User: A tryptophan on a strand of the target, a DUF5655 domain-containing protein from Eubacteriales, offers a broad aromatic surface to a nanobody. How do changes to this binder play out?

Target: MDQEKLDLFFAKKPQLKSLFLTLDGMLRQRYGSLFFKVQKSQISFCDPRPFCWVWLPIRDGIKGRPEEYLVVSFGLDHEIRHSRLIEAVEPYPGRWTHHTIVSKETELDEELMGWILEAHEWMVNK

Starting nanobody: QVQLQESGGGTVQPGGSLKLSCSAAPEYADSIALMGWFRQAPGQEREFVAGIDLFIDRTYYADSVKGRFTISRDNAMNAVYLQMNSVKAEDTAVYYCAARLSLLRNPSASRDYYWGQGTQVTVSS

Here is the predicted structure of the unmutated complex.
């Protein structure tokens, strides 16, 4: 675990670190070899290739958004259209990056975990 | 509405190199989700060449250019570059910079790509 980099990543929003660690714990229960890498602008979950990303919004105060939140991103070979998915982009034909926001632990639920598990499955079978 | 400025096109010999650049106006510095390049040869449909997902910092390449072209970005300039190496006659096309705004930053933004005017790349034997 890259604790010093993790502390620096969340330095301006330390409450979001605990939310991230809850997500890490939930994924680690499922995948025994899971690890994450802390990079300059995002954290990637890997097993062993990246399949889920966590990053912080560049700016605060967007209308209709929680005051503090994580962005959770994952890739699939198709678009899911769902009200929780605030953005889905296709950077390469047949590869869709989905973005959702998480501001509290109750949003780390079976629905979100289902999407992340599907992204993990796609990463493994590629 | 996003204005994209392209440069770097021209004529190059087979096996040679060119570097294309594309920048967006500074007011869009943190509003673009995807930025990259498409190309269109005469009589052909526009095809994807290379792109960057600017939020998770991942690059993507069409199979036809993988290993020969490299896309990169300049965070400060809100710009992307396409380094074209080992060019082939088949790479002759008009190259278009493309950008898509983030719905994360602007929930009302269009889901459509914004396009540059294009820059001609000609590989002459």

Advisor: That tryptophan is target W55, and binder F55 and L104 both lean on it. Numbering runs sequentially along each chain, without an antibody scheme. All structures and outcomes here are computed, and none has been checked by experiment. Each variant is compared with the baseline, the best design so far.

User: What does L101->N/R105->Y do in CDR3?

Advisor: It is a large predicted loss. In the baseline, binder L101 only grazes target E87, and binder R105 brushes the target's I58, R59, I62 and R65. The variant cannot be placed reliably, and such light contacts do not explain why.

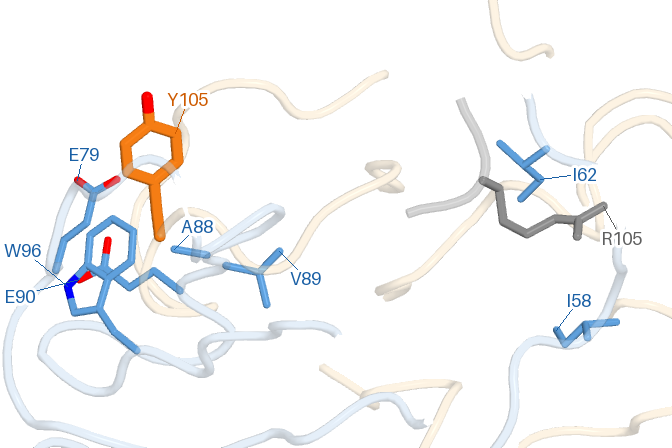
R105->Y on the baseline's pose near target I58 and I62, with the old side chain gray, the new one orange and the target blue. The close-ups each come from a single predicted structure, whose polar contacts are dashed; a bond that most other predictions lack is treated as absent in the text.

User: And the more conservative I56->V/R105->K?

Advisor: This is a poorer predicted binder, with no dependable pose. Binder I56 in CDR2 lies against target W53 and makes a backbone hydrogen bond to target Q42. Valine may reach the ring less well, but the lysine could equally be responsible.

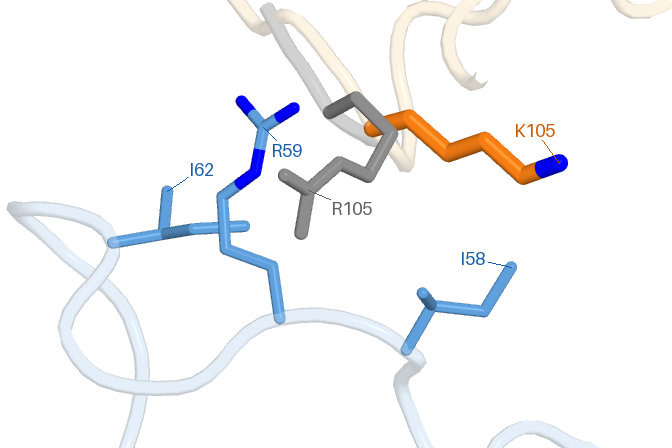
R105->K beside target I58, R59 and I62.

User: How about D53->N/Y60->M/R100->M/S102->D?

Advisor: The modelled interface deteriorates sharply, leaving the placement uncertain. In the baseline, binder Y60 rests on target P91, Y92 and R95, while binder R100 hydrogen-bonds to target A88's backbone and binder S102 to target E87. Methionine cannot replace arginine's hydrogen bond, and aspartate may repel the glutamate, though no single change can be blamed.

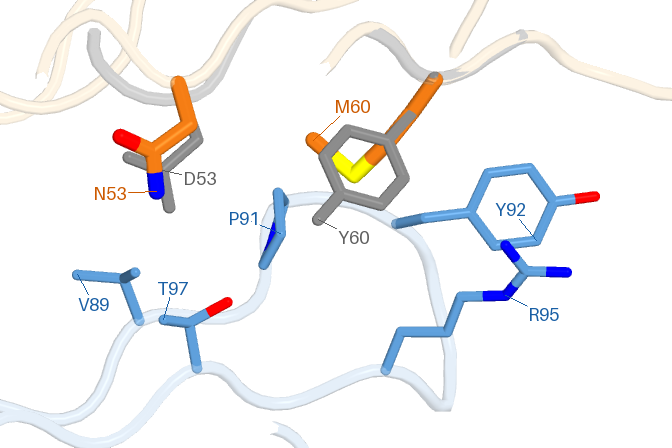
Y60->M and D53->N on the baseline's pose, near target P91, Y92, R95 and T97.

User: What happens with L34->F/R58->E/Y60->L/R100->K?

Advisor: The set is predicted to be harmful, and no trustworthy pose emerges. Binder L34 in CDR1 normally meets target V89 and P91, and binder R58 lies on target W53, near the like charge of target K126. Glutamate might relieve that repulsion, but any benefit is hidden among changes that also remove the binder's Y60 ring and R100 guanidinium.

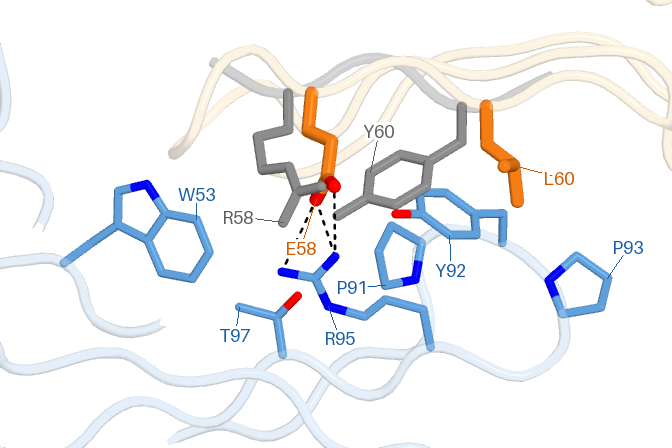
Y60->L and R58->E with target W53, P91, Y92 and R95.

User: What about L103->V alone?

Advisor: The modelled interface improves, so this becomes the baseline. Binder V103 keeps the backbone hydrogen bonds to target R65 and E87 and now also nestles against E87, although binder L104 loses touch with target V71. Valine's branching favors an extended backbone, which may suit a segment bonded to a target strand.

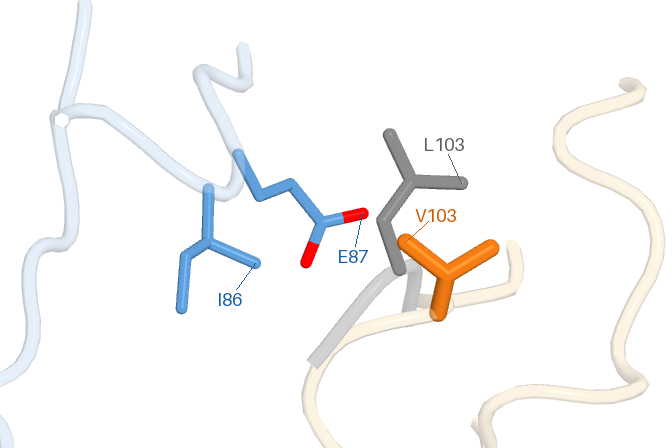
L103->V next to target I86 and E87.

User: From there, what does D53->Y/I56->V/R100->Q/L104->V give?

Advisor: A much poorer predicted binder, whose position is unresolved. In the baseline, binder L104 reaches target W55, I86, E87 and H99, and a shorter valine plausibly underfills that space. The binder's I56 and R100, which touch target W53 and V89 respectively, shrink too, so the cause remains open.

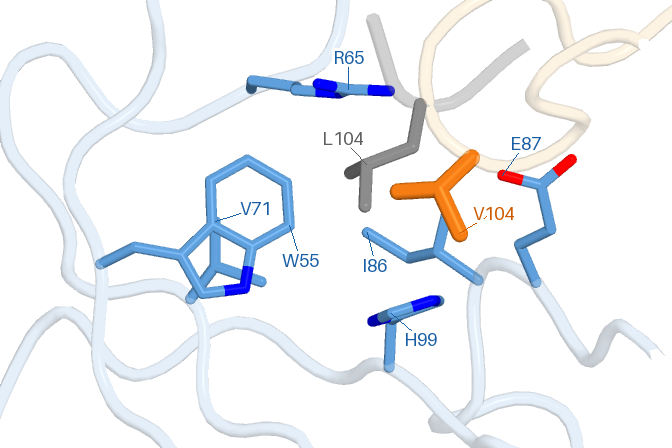
L104->V on the baseline's pose, among target W55, V71, I86 and H99.

User: And D30->R/F55->G/Y60->R/R105->K?

Advisor: This is predicted to be very harmful, with no credible pose. Glycine removes the binder ring that covers target W55, and arginine at binder position 60 would bring a positive charge toward target R95. Either could matter, as could the other changes, both near target I58.

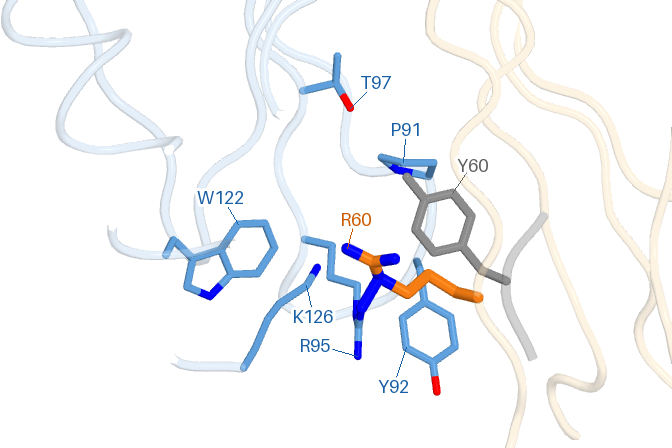
Y60->R near target P91, Y92 and R95.

User: How does V103->L/R105->N fare?

Advisor: It is predicted to be harmless but brings no gain, so the baseline stays. Binder L103 keeps the backbone bond to target E87 but not to R65, and binder L104 trades target E87 for V71. Binder N105 merely skims target I58, where arginine sat firmly. Arginine therefore seems dispensable here.

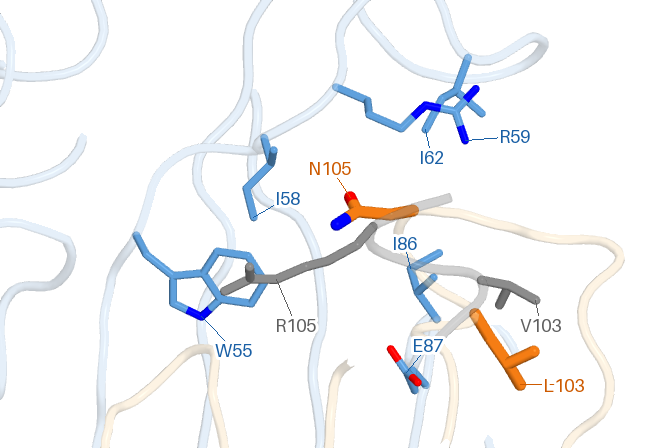
V103->L and R105->N with target I58, R59, I86 and E87.

User: What about R105->L/S110->G?

Advisor: The pair is a predicted gain and is carried forward. Binder L105 keeps the contact with target I58 and adds a backbone hydrogen bond to target R59. Binder L104 regains target V71, while binder F48 in the framework loses target P93. Leucine plausibly suits a loop that mixes hydrophobic and positive residues. Binder position 110 has no lasting contact either way, but glycine could help through CDR3's shape.

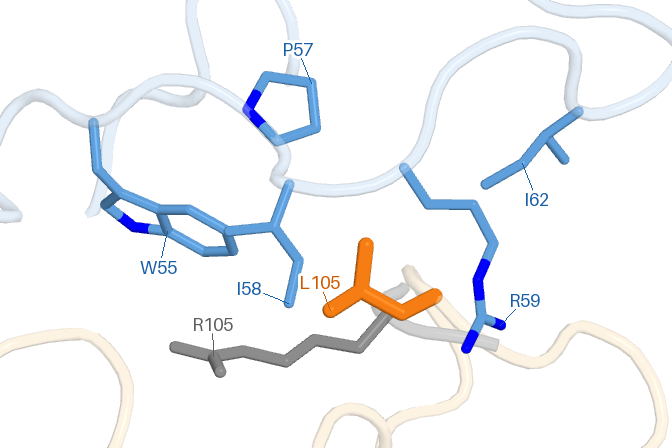
R105->L beside target P57, I58, R59 and I62.

User: Target R95 is close to binder Y60. What does Y60->D do?

Advisor: The modelled interface deteriorates greatly. Binder D60 forms a salt bridge with target R95 and still touches target Y92, but gives up target P91, which binder F48 now meets. Binder R100 also loses target V89, and binder L104 its backbone bond to target E87. This lone change suggests that the ring's broad coverage is worth more than a charge pair.

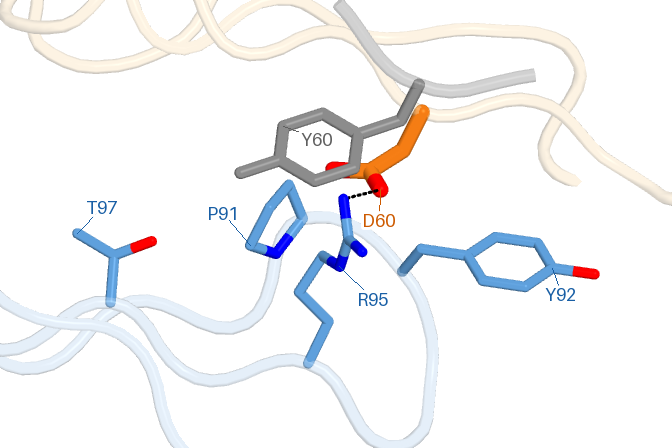
Y60->D with target P91, Y92 and R95.

User: And F55->W/I56->K/D57->Y/S102->D?

Advisor: That is a heavy predicted loss, and the variant finds no reliable position. Binder F55 already fits against target W55 and H99, so tryptophan may crowd them. Lysine puts a charge where binder I56 meets target W53, and binder D102 would face the acidic target E87. These possibilities cannot be separated.

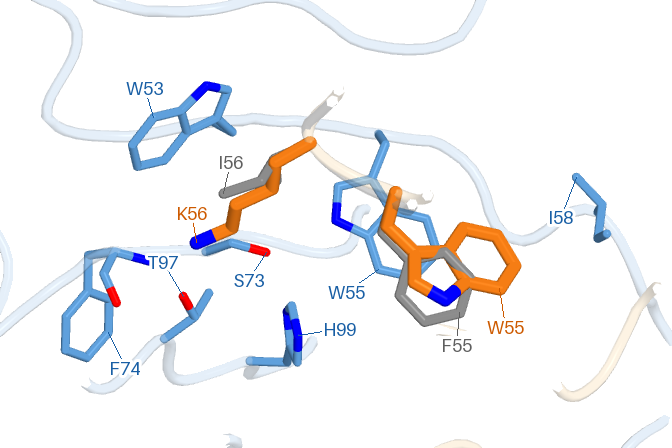
F55->W and I56->K on the baseline's pose, near target W53, W55 and H99.

User: How about S31->Y/D53->L/F55->N/R58->I?

Advisor: This is a better predicted binder and the new baseline. Binder Y31 lies along target R59 and hydrogen-bonds to it, where serine hardly reached. Binder L53 settles against target P91 and T97, which aspartate did not. Binder I58 keeps target W53 without placing a positive charge near target K126, and binder N55 still meets target W55, though not H99.

Binder F48 gains target P91 and P93, while binder L34 and L104 shed some contacts. Better nonpolar matching may explain the result, but the credit belongs to the whole set.

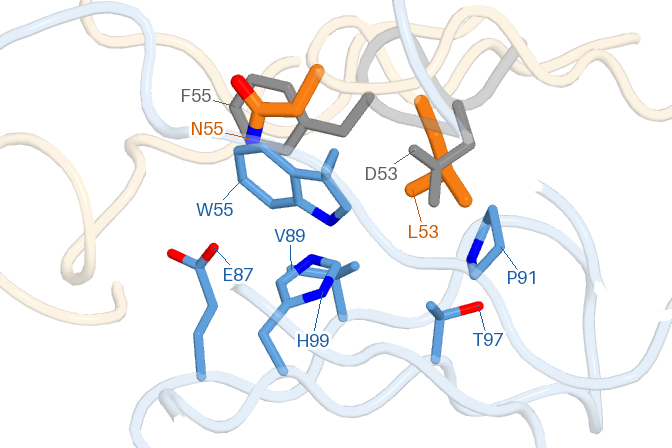
F55->N and D53->L with target W55, P91, T97 and H99.

User: What does S108->N/Y113->L do in CDR3?

Advisor: The modelled interface is essentially unchanged, and the baseline stays. Binder position 108 makes no persistent contact with either side chain, and leucine at binder 113 gives up only a faint brush with target E90.

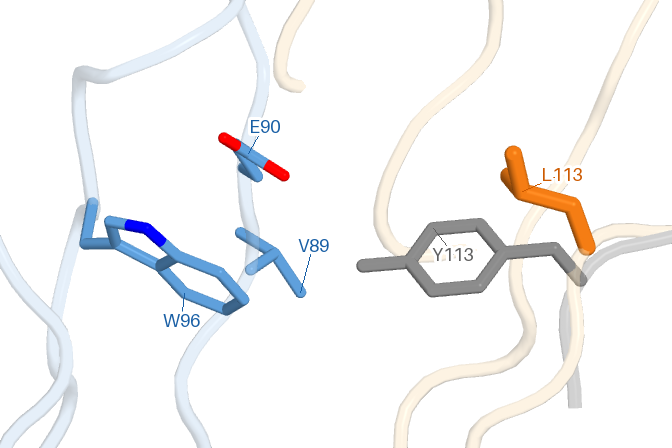
Y113->L near target V89, E90 and W96.

User: And Y28->D/Y113->L?

Advisor: It is a far poorer predicted binder. Neither position holds the target steadily, yet binder R100 loses target A88 and V89, and binder F48 loses target P93. Because Y113->L is tolerated alongside S108->N, suspicion falls on Y28->D. The tyrosine may support CDR1's shape, but direct contacts do not explain the result.

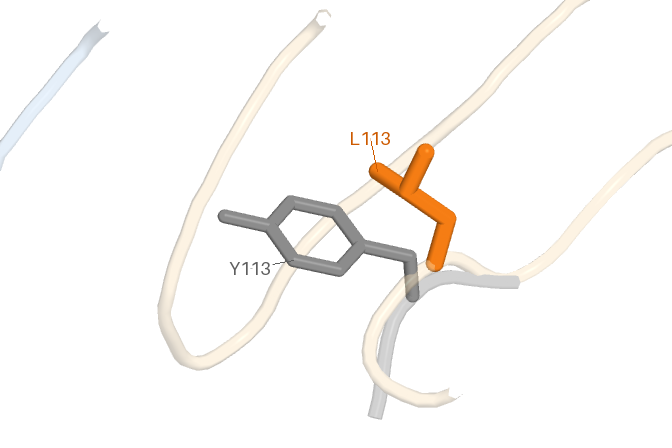
Y113->L with the old binder laid onto the new pose and no target residue close enough to draw.

User: What about I58->E/L105->G?

Advisor: Together they are predicted to be strongly harmful. Binder E58 still touches target W53, but binder G105 loses the contact with target I58 and the backbone bond to target R59. Binder F48 slips off target P91 and P93, and binder I56 off target Q42, despite small contact gains in CDR3. Glycine may loosen the loop, and glutamate may suit the aromatic surface poorly.

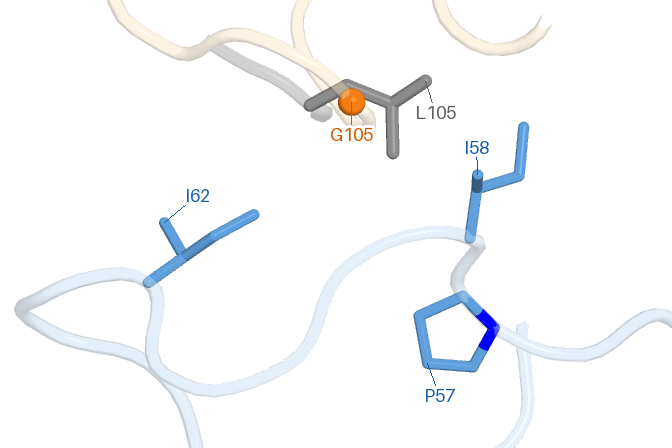
L105->G beside target P57, I58 and I62.

User: Which design comes out best overall?

Advisor: The one carrying S31->Y/D53->L/F55->N/R58->I/L103->V/R105->L/S110->G. It is a much better predicted binder than the start, although its modelled interface is only moderately certain.

Final nanobody: QVQLQESGGGTVQPGGSLKLSCSAAPEYADYIALMGWFRQAPGQEREFVAGILLNIDITYYADSVKGRFTISRDNAMNAVYLQMNSVKAEDTAVYYCAARLSVLLNPSAGRDYYWGQGTQVTVSS

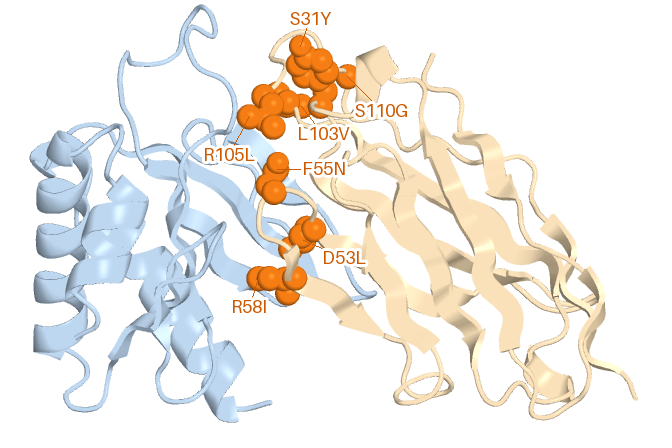
The whole final complex, with the target pale blue, the binder pale orange and side chains that differ from the start as orange spheres.

User: So what does this target want from a binder?

Advisor: The predictions favor nonpolar coverage held in place by hydrogen bonds. The clearest case is tyrosine at binder 60, which joins binder F48 and L53 around target P91. In CDR3, they favor valine at 103, backbone-bonded to target R65 and E87, and leucine at 105 against target I58. The best design also keeps binder L104 against target W55, V71 and I86, with binder R100 and S102 as hydrogen-bond donors to target A88 and E87.

Elsewhere, they favor isoleucines at binder 56 and 58 by the target's tryptophans and tyrosine at binder 31 by target R59, while binder 55 need not be aromatic. Most of these preferences come from grouped changes and remain tentative.

They argue against trading the ring of binder Y60 for a salt bridge and, less firmly, against aspartate at binder 102, glycine at binder 105, or aspartate in place of binder Y28, even though that residue has no steady hold on the target.